# Interface edits in a minibinder against YqfC

The target is sporulation protein YqfC from Natroniella, possibly a single domain of it.

Target sequence: MGRKEEVKAKITEMFNLPQDVVLNLPRLVLIGNLDLLIENHRGIIYYSPELIKVRIYHGLILIEGSELLIEELDKDTIVINGVLNDFSFKLD

Starting binder sequence: SYEELKKAFREDPEKSIEISEALLEVAKAAEKGKEPEEEALEILKGIVEKMGDKEVIELYEEAKKLKSPEDRKKGGLKFLQLVVNKLSEEN

Computed backbone of the complex, before any changes:
């Protein structure tokens, strides 16, 4: 089984997982390099036009870019707009 | 105390989100030249009292006084960034 099929299988397994496991995973939706939606976040811990750090259950998401702006933030969702250059995970 | 607030912001996701939501509401109200919702304002006042730092309130009030929506948006953004970054600082 190739790496592509392995990734697809893992995504399918996520949809069959118990609800509490799914709730601990962040869901990231990118629209090009301009908009990023994050679900299942645990808050923000740093905010600048070049860097936003978002807490998740397993660690942090680091979002790097320019003119970064948090458009929305509630208990379920963060919406970030700007020119997105890179994002990475710093896992516990 | 301020140190207890910072610890809660770093370690308690529900509190961190509540505070960040309130700060964003305050920033959006400033952009529109309006007062924020009463609950958000109470949270801001509590933070300012514990911080002992008038710069936060001054940035919010100055942003509201700017003439253009674009300038008010930039001012509100500086306020939000400053408070989040101060609360997330480790000593």
């Amino acid at each position: 089984m190739g790496r592509k099929e392995e990734v697809k299988a893992k995504i399918t397994e996520m949809f069959n997982l118990p609800q509490d496991v799914v709730l601990n995973l962040p869901r990231l939706v990118l629209i090009g390099n301009l908009d990023l939606l994050i679900e299942n976040h645990r808050g923000i811990i740093y905010y600048s036009p070049e860097l936003i750090k978002v807490r998740i259950y397993h660690g942090l998401i680091l979002i790097e870019g320019s003119e970064l702006l948090i458009e929305e933030l509630d208990k379920d969702t963060i919406v970030i707009n700007g020119v997105l250059n890179d994002f990475s995970f710093k896992l516990d | 105390s301020y140190e207890e607030l910072k610890k809660a912001f770093r370690e308690d996701p529900e509190k961190s989100i509540e505070i960040s939501e309130a700060l964003l509401e305050v920033a959006k109200a400033a952009e529109k030249g309006k007062e924020p919702e009463e609950e958000a304002l109470e949270i801001l006042k509590g933070i300012v009292e514990k911080m002992g730092d008038k710069e936060v309130i001054e940035l919010y009030e100055e942003a509201k006084k700017l003439k253009s929506p674009e300038d008010r948006k930039k001012g509100g953004l500086k306020f939000l960034q400053l408070v989040v970054n101060k609360l997330s600082e480790e000593n």

All structures here are modeled, and every effect on binding is predicted from them rather than measured.

## 1. E21I and L24F

Both edits fall in binder helix 2, where E21 lies against target L73 and D74, and L24 against target E72 and L73. The variant ranks worse than the starting design, which remains the template. F24 spans target I70 through L73, and I21 meets target D74 and K75, but binder K28 loses its hydrogen bond to the target E71 backbone. Binder I17 and S20 also lose some packing, and these losses may outweigh the ring's wider reach.

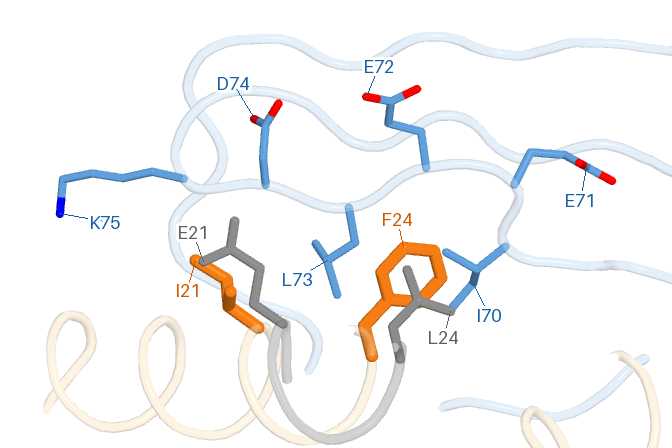
L24F and E21I beside target I70 through K75, with old side chains in gray, new ones in orange and target residues in blue. Dashes in these pictures mark polar contacts in a single prediction; only those that persist from model to model count as bonds in the text.

## 2. L24F and K28H

L24F is now paired with an edit at binder K28, which hydrogen-bonds to the target E71 backbone and forms a salt bridge with target E72. Computed binding goes down. F24 again covers target I70 through L73, while H28 makes no lasting contact. Histidine, shorter and mostly neutral, probably cannot replace lysine beside these acidic residues.

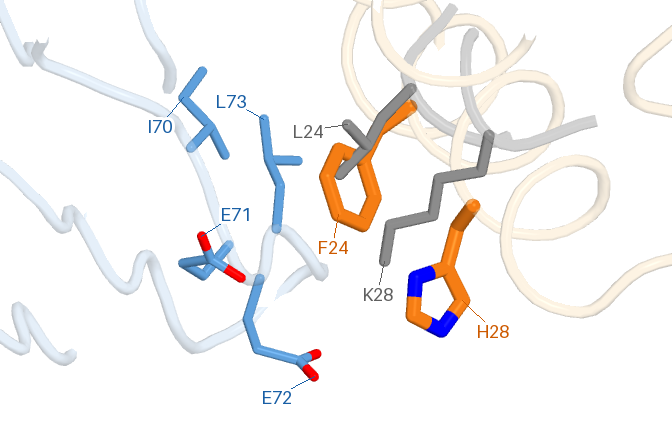
L24F and K28H with target I70, E71, E72 and L73.

## 3. I17R and E21K

In helix 2, binder I17 rests against target H41, R42 and K75, and binder E21 against target L73 and D74. Making both basic is expected to reduce affinity greatly. No reliable bound arrangement emerges, perhaps because target R42 and K75 repel the added positive charge.

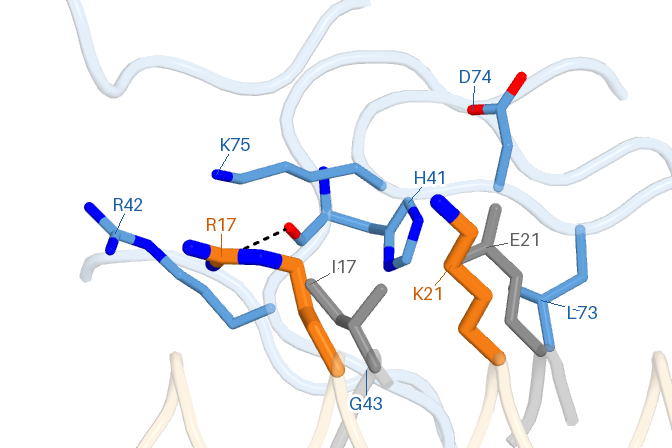
I17R and E21K with target H41 through G43 and L73 through K75.

## 4. S16E and V84W

Binder S16 in helix 2 only grazes target G43, I44 and R55, while V84 in helix 5 sits on target I44 and Y46. The pair ranks far worse, and the binder's placement becomes uncertain. Tryptophan may be too bulky for the valine site, although the glutamate could also contribute.

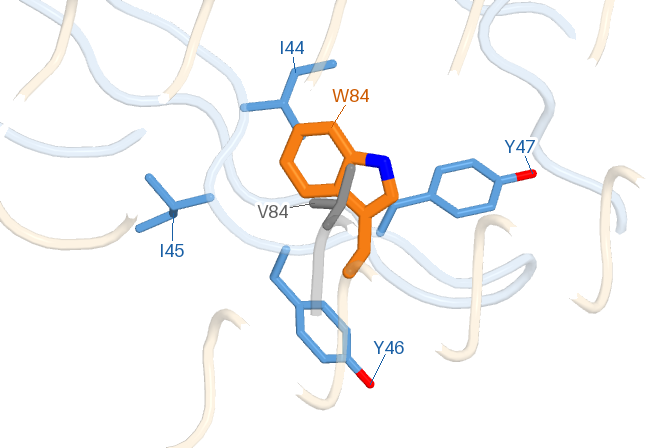
V84W with target I44, I45, Y46 and Y47.

## 5. S20M and Q81A

Binder S20 in helix 2 contacts target I44 and L73, and Q81 in helix 5 contacts target Y47. Together the edits are predicted to be very harmful. Both new residues keep those partners, but binder V84 loses target I44. Methionine may crowd this region, though so small a change in contacts hardly explains so large a drop.

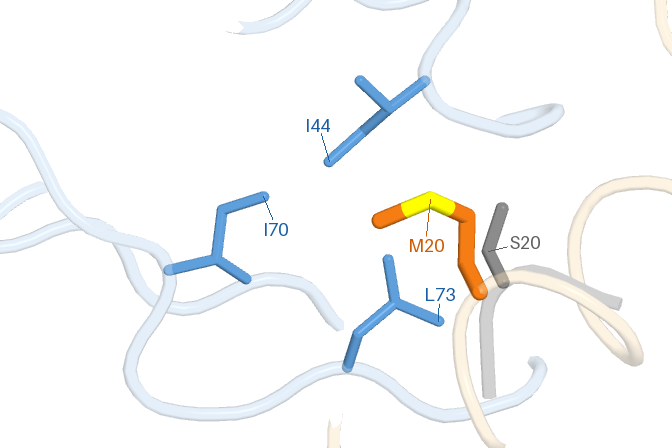
S20M with target I44, I70 and L73.

## 6. F9D and N85M

The backbone of binder F9 in helix 1 hydrogen-bonds to target R55. Binder N85 in helix 5 leans on target Y46 and bonds to the target Y47 backbone. Computed binding goes down sharply, leaving no dependable model of the complex. Methionine cannot reproduce asparagine's side-chain hydrogen bonding, and losing the phenylalanine may also unsettle the binder's fold.

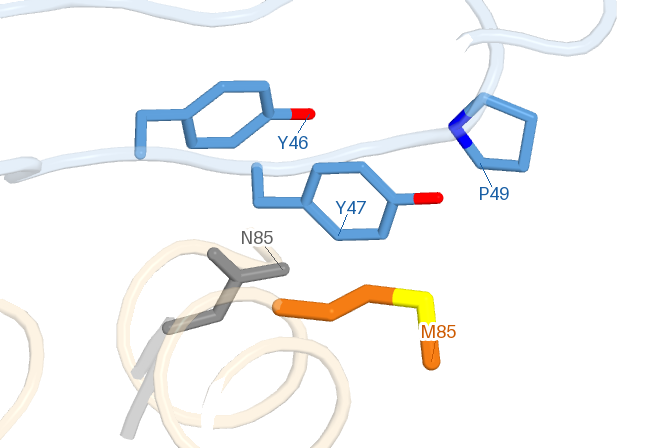
N85M with target Y46, Y47 and P49.

## 7. F9Y and S88L

This trial changes binder F9, the partner of target R55, along with S88 in helix 5, which touches target I45 and hydrogen-bonds to its backbone. The result ranks far worse and has no well-defined binding mode. Loss of the serine hydroxyl is a plausible cause, but its effect cannot be separated from that of F9Y.

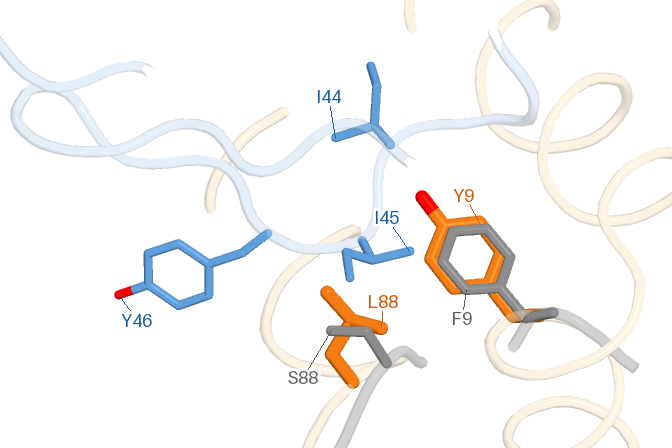
S88L and F9Y with target I44, I45 and Y46.

## 8. I17Q and K73I

Binder I17 contacts target H41, R42 and K75, whereas K73 in helix 5 merely brushes target L69. The edits are expected to reduce affinity substantially, and the modeled complex is too uncertain to interpret. Binder position 17 may need a nonpolar side chain, though K73I could share responsibility.

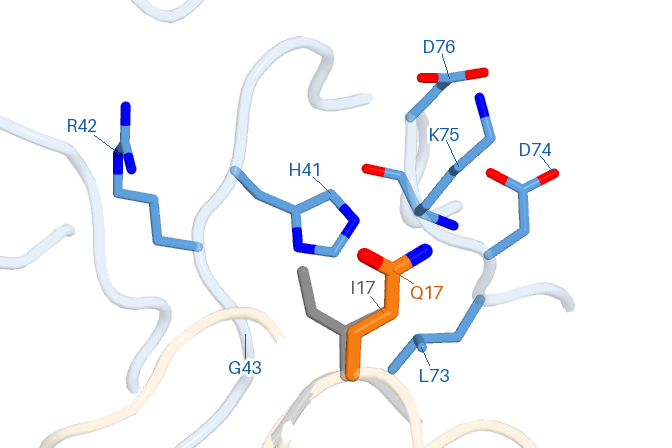
I17Q, with the variant laid onto the earlier design's pose, near target H41 through G43 and L73 through D76.

## 9. L24F and L77H

Binder L24 touches target E72 and L73, and L77 in helix 5 touches target Y47 and L69. This combination ranks better and becomes the template. F24 spreads across target I70 through L73, while H77 hydrogen-bonds to target Y47 and rests on target L69 and I70. Binder E21 gains a bond to the target K75 backbone, although binder K28 loses its bond to target E71.

Histidine offers both a flat ring and a polar nitrogen, which may suit a tyrosine bordered by aliphatic residues. Since L24F ranks worse with its earlier partners, the benefit may come from H77 or from the pairing.

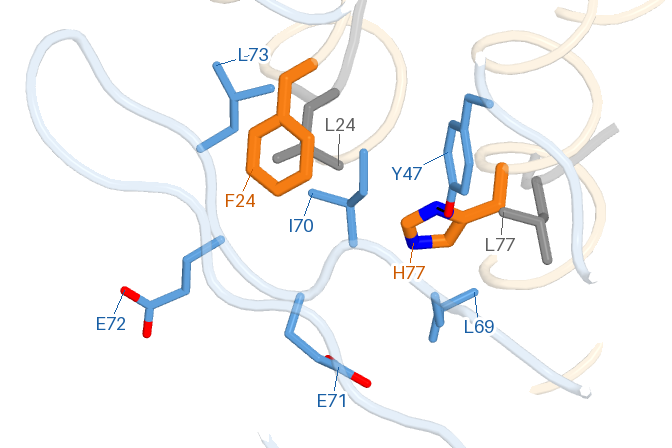
L24F and L77H with target Y47 and L69 through L73.

## 10. E21T and Q81A

In the new template, binder E21 contacts target D74 and K75 and bonds to the latter's backbone, while binder Q81 lies on target Y47 and S48. The edits are predicted to be harmless but offer no gain, so the template stays. T21 meets target L73 and D74, and A81 retains target Y47. Neither long polar side chain appears essential.

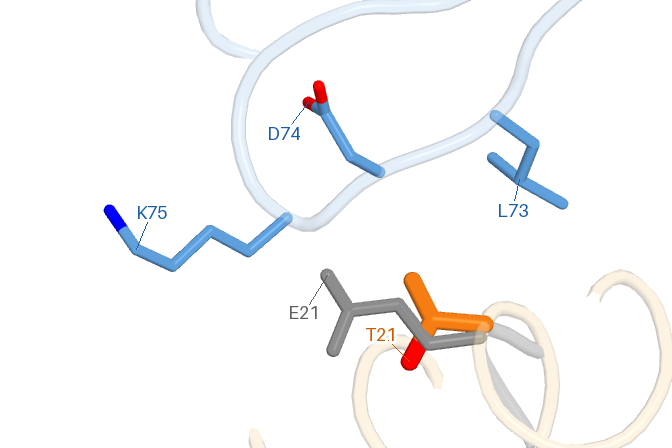
E21T with target L73, D74 and K75.

## 11. S20M and Q81A

The pair from trial 5 returns, with binder S20 now touching target L73 and binder Q81 touching target Y47 and S48. Computed binding goes down. M20 adds a contact with target I44, and A81 keeps only target Y47. Because Q81A is tolerated in trial 10, methionine is the likelier cause, perhaps because binder position 20 has little room.

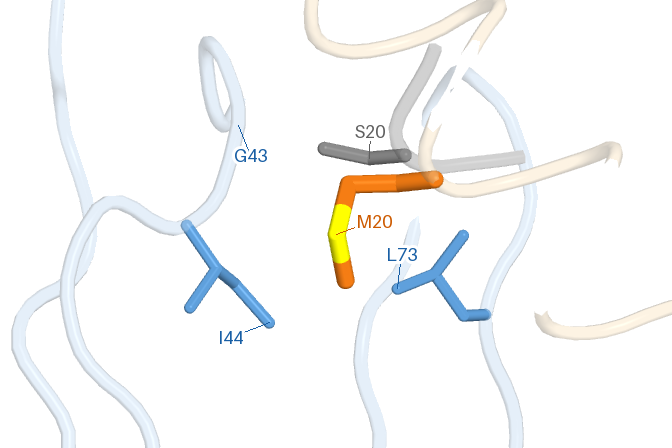
S20M with target G43, I44 and L73.

## 12. Q81D and S88K

Charges replace binder Q81, beside target Y47 and S48, and binder S88, which bonds to the target I45 backbone. The variant ranks far worse and cannot be placed reliably on the target. As in trial 7, a longer residue at position 88 may disrupt a close hydrogen bond, although the aspartate may also be unfavorable.

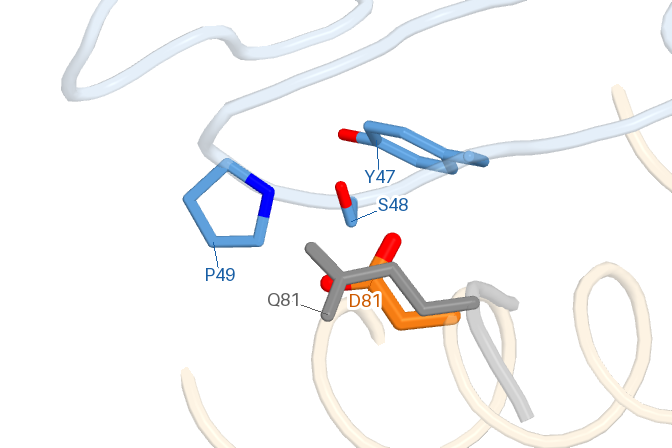
Q81D, with the variant laid onto the earlier design's pose, near target Y47, S48 and P49.

## 13. R10D and H77W

Binder R10 in helix 1 bonds through its backbone to target R55. Binder H77 bonds to target Y47 and contacts target L69 and I70. Replacing both is predicted to be strongly harmful. D10 keeps the backbone bond and adds a salt bridge to target R55, but W77 packs without the hydrogen bond, and binder K73 loses a salt bridge to target E71. Tryptophan's bulk or the missing bond to target Y47 may outweigh the new charge pair.

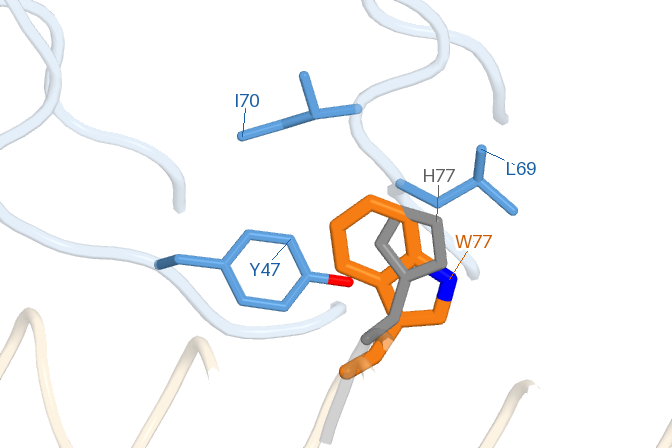
H77W with target Y47, L69 and I70.

## 14. E37Y and A63L

Neither binder E37 in helix 3 nor A63 in helix 4 has a persistent target contact. The edits are expected to enhance affinity, and both enter the template. The new residues also stay off the target, yet binder I17 gains contacts with target H41 and G43, while the salt bridge from binder K73 to target E71 disappears. Altered packing within the binder might be responsible, but the contacts do not establish a cause or show which edit matters.

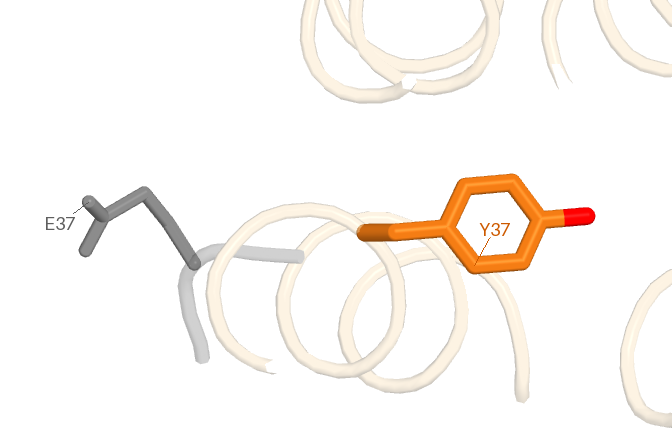
E37Y, with the old binder laid onto the new pose and no target residue close enough to be drawn.

## 15. F24K and H77N

Binder F24 covers target I70 through L73, and binder H77 engages target Y47, L69 and I70. With both rings removed, computed binding goes down steeply. K24 bonds to the target I70 backbone and touches target E71 and L73, while N77 reaches only target L69. Binder K28 gains a salt bridge to target E72, but the new polar contacts apparently cannot offset the reduced packing and the lost bond to target Y47.

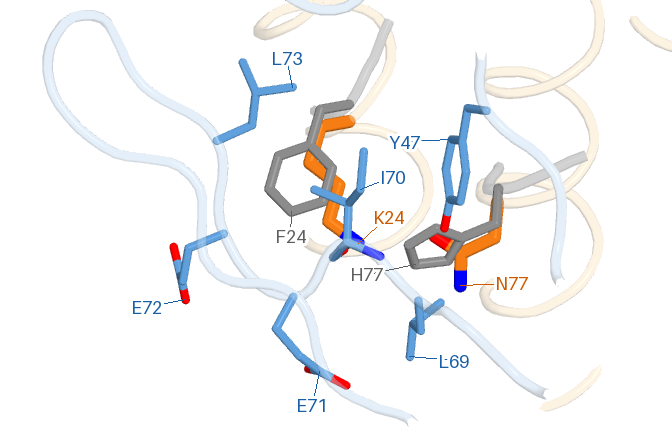
F24K and H77N with target Y47 and L69 through L73.

## 16. I17L and V84Y

Binder I17 now nestles among target H41, R42, G43 and K75, and binder V84 lies on target I44 and I45. The pair ranks far worse. L17 retains only target K75, Y84 meets target I44 and Y47, and binder F24 loses target E71 and E72. New contacts from binder F9, P13 and S16 suggest a shifted binder, which either change in side-chain shape could cause.

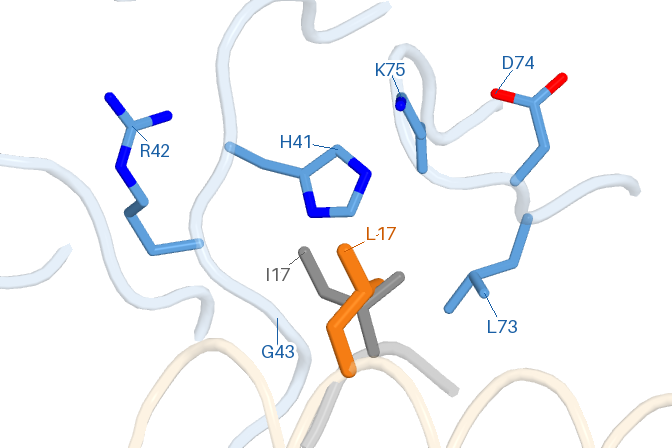
I17L with target H41 through G43 and L73 through K75.

## 17. E21H and Q81G

Binder E21 touches target L73 and D74 and bonds to the target K75 backbone, while binder Q81 contacts target Y47 and S48. The variant ranks about the same and is not carried forward. H21 keeps only target L73, and G81 scarcely reaches target Y47. Both positions again seem permissive, though a salt bridge from binder K28 to target E72 and packing of binder L80 against target I44 may compensate.

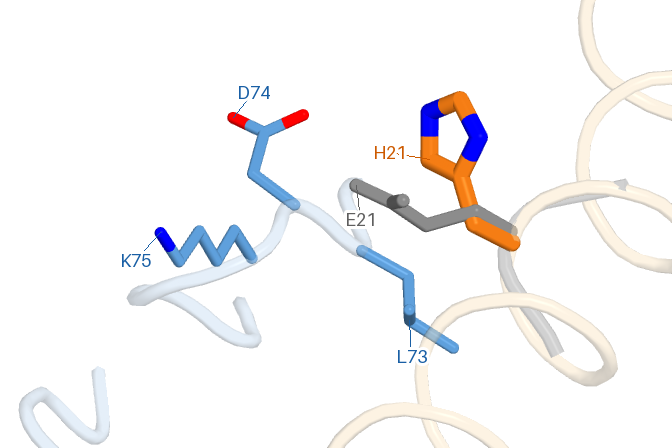
E21H with target L73, D74 and K75.

## 18. I17D and H77V

The edits replace binder I17, against target H41 through G43 and K75, and binder H77, the hydrogen-bond partner of target Y47. A large reduction in affinity is expected, and no trustworthy complex is obtained. Burying aspartate may be costly even near basic residues, and valine cannot supply histidine's hydrogen bond.

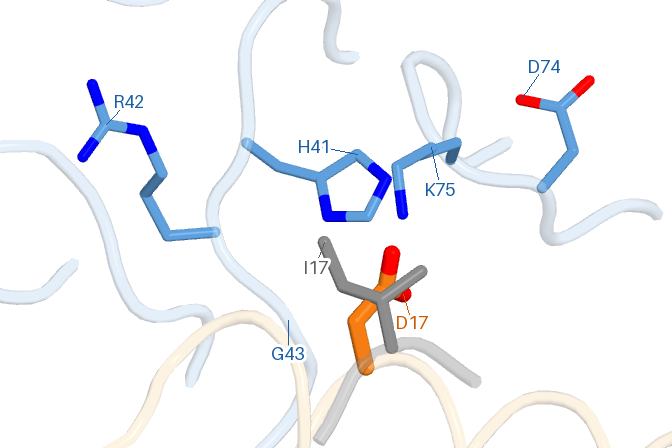
I17D with target H41, R42, G43, D74 and K75.

## 19. F24L and H77L

The original leucines return in place of binder F24, on target I70 through L73, and binder H77, on target Y47, L69 and I70. The reversal ranks worse, so the template stands. L24 loses target E71, L77 only skims target Y47 and L69, and binder E21 loses its bond to the target K75 backbone. This supports the value of F24 and H77 as a pair without separating their roles.

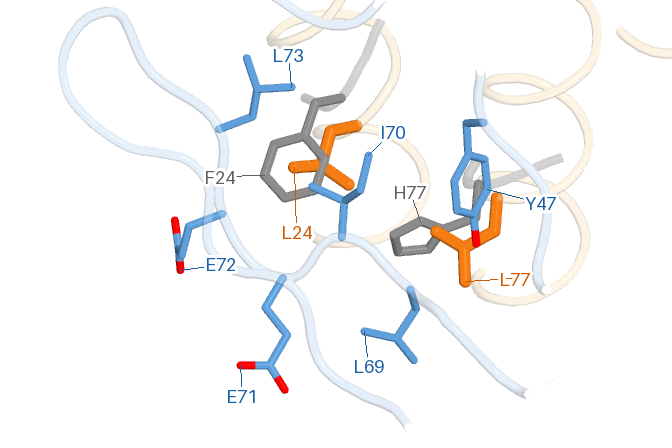
F24L and H77L with target Y47 and L69 through L73.

## Final design and interface preferences

The best design comes from trial 14 and carries L24F, E37Y, A63L and L77H. It ranks far better than the start, and its interface is predicted with confidence.

Final binder sequence: SYEELKKAFREDPEKSIEISEALFEVAKAAEKGKEPYEEALEILKGIVEKMGDKEVIELYEELKKLKSPEDRKKGGHKFLQLVVNKLSEEN

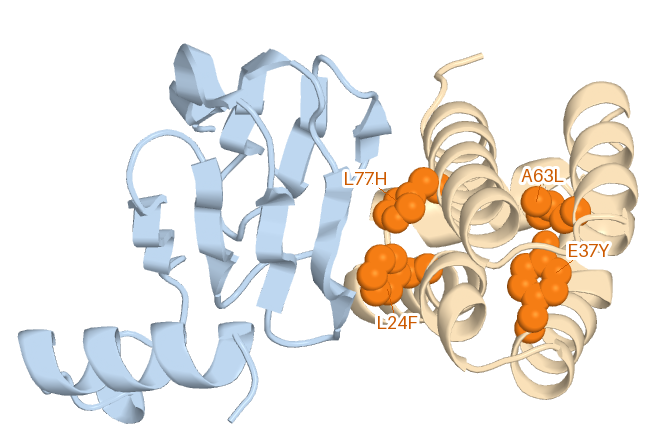
The whole final complex, with the target in pale blue, the binder in pale orange and side chains that differ from the start as orange spheres.

The predictions favor a binder that lays helices 2 and 5 across target H41 through S48 and L69 through K75. The preferred combination is phenylalanine at binder position 24, covering the strand from target I70 to L73, with histidine at 77, hydrogen-bonding to target Y47. Away from the interface, binder Y37 and L63 are favored together.

The predictions also favor keeping the β-branched binder residues I17, against the target H41 to G43 loop, and V84, against target I44 and I45. Binder S20 appears best left small, and binder N85 and S88 supply compact polar groups for the target backbone at Y47 and I45. Binder positions 21 and 81 allow more freedom, accepting threonine with alanine or histidine with glycine.

All of these preferences are inferred from paired edits. On that evidence, the predictions favor avoiding charged or polar residues, and even leucine, at binder position 17, bulk at 20, 84 and 88, and replacements that give up the hydrogen bonds at 77, 85 and 88.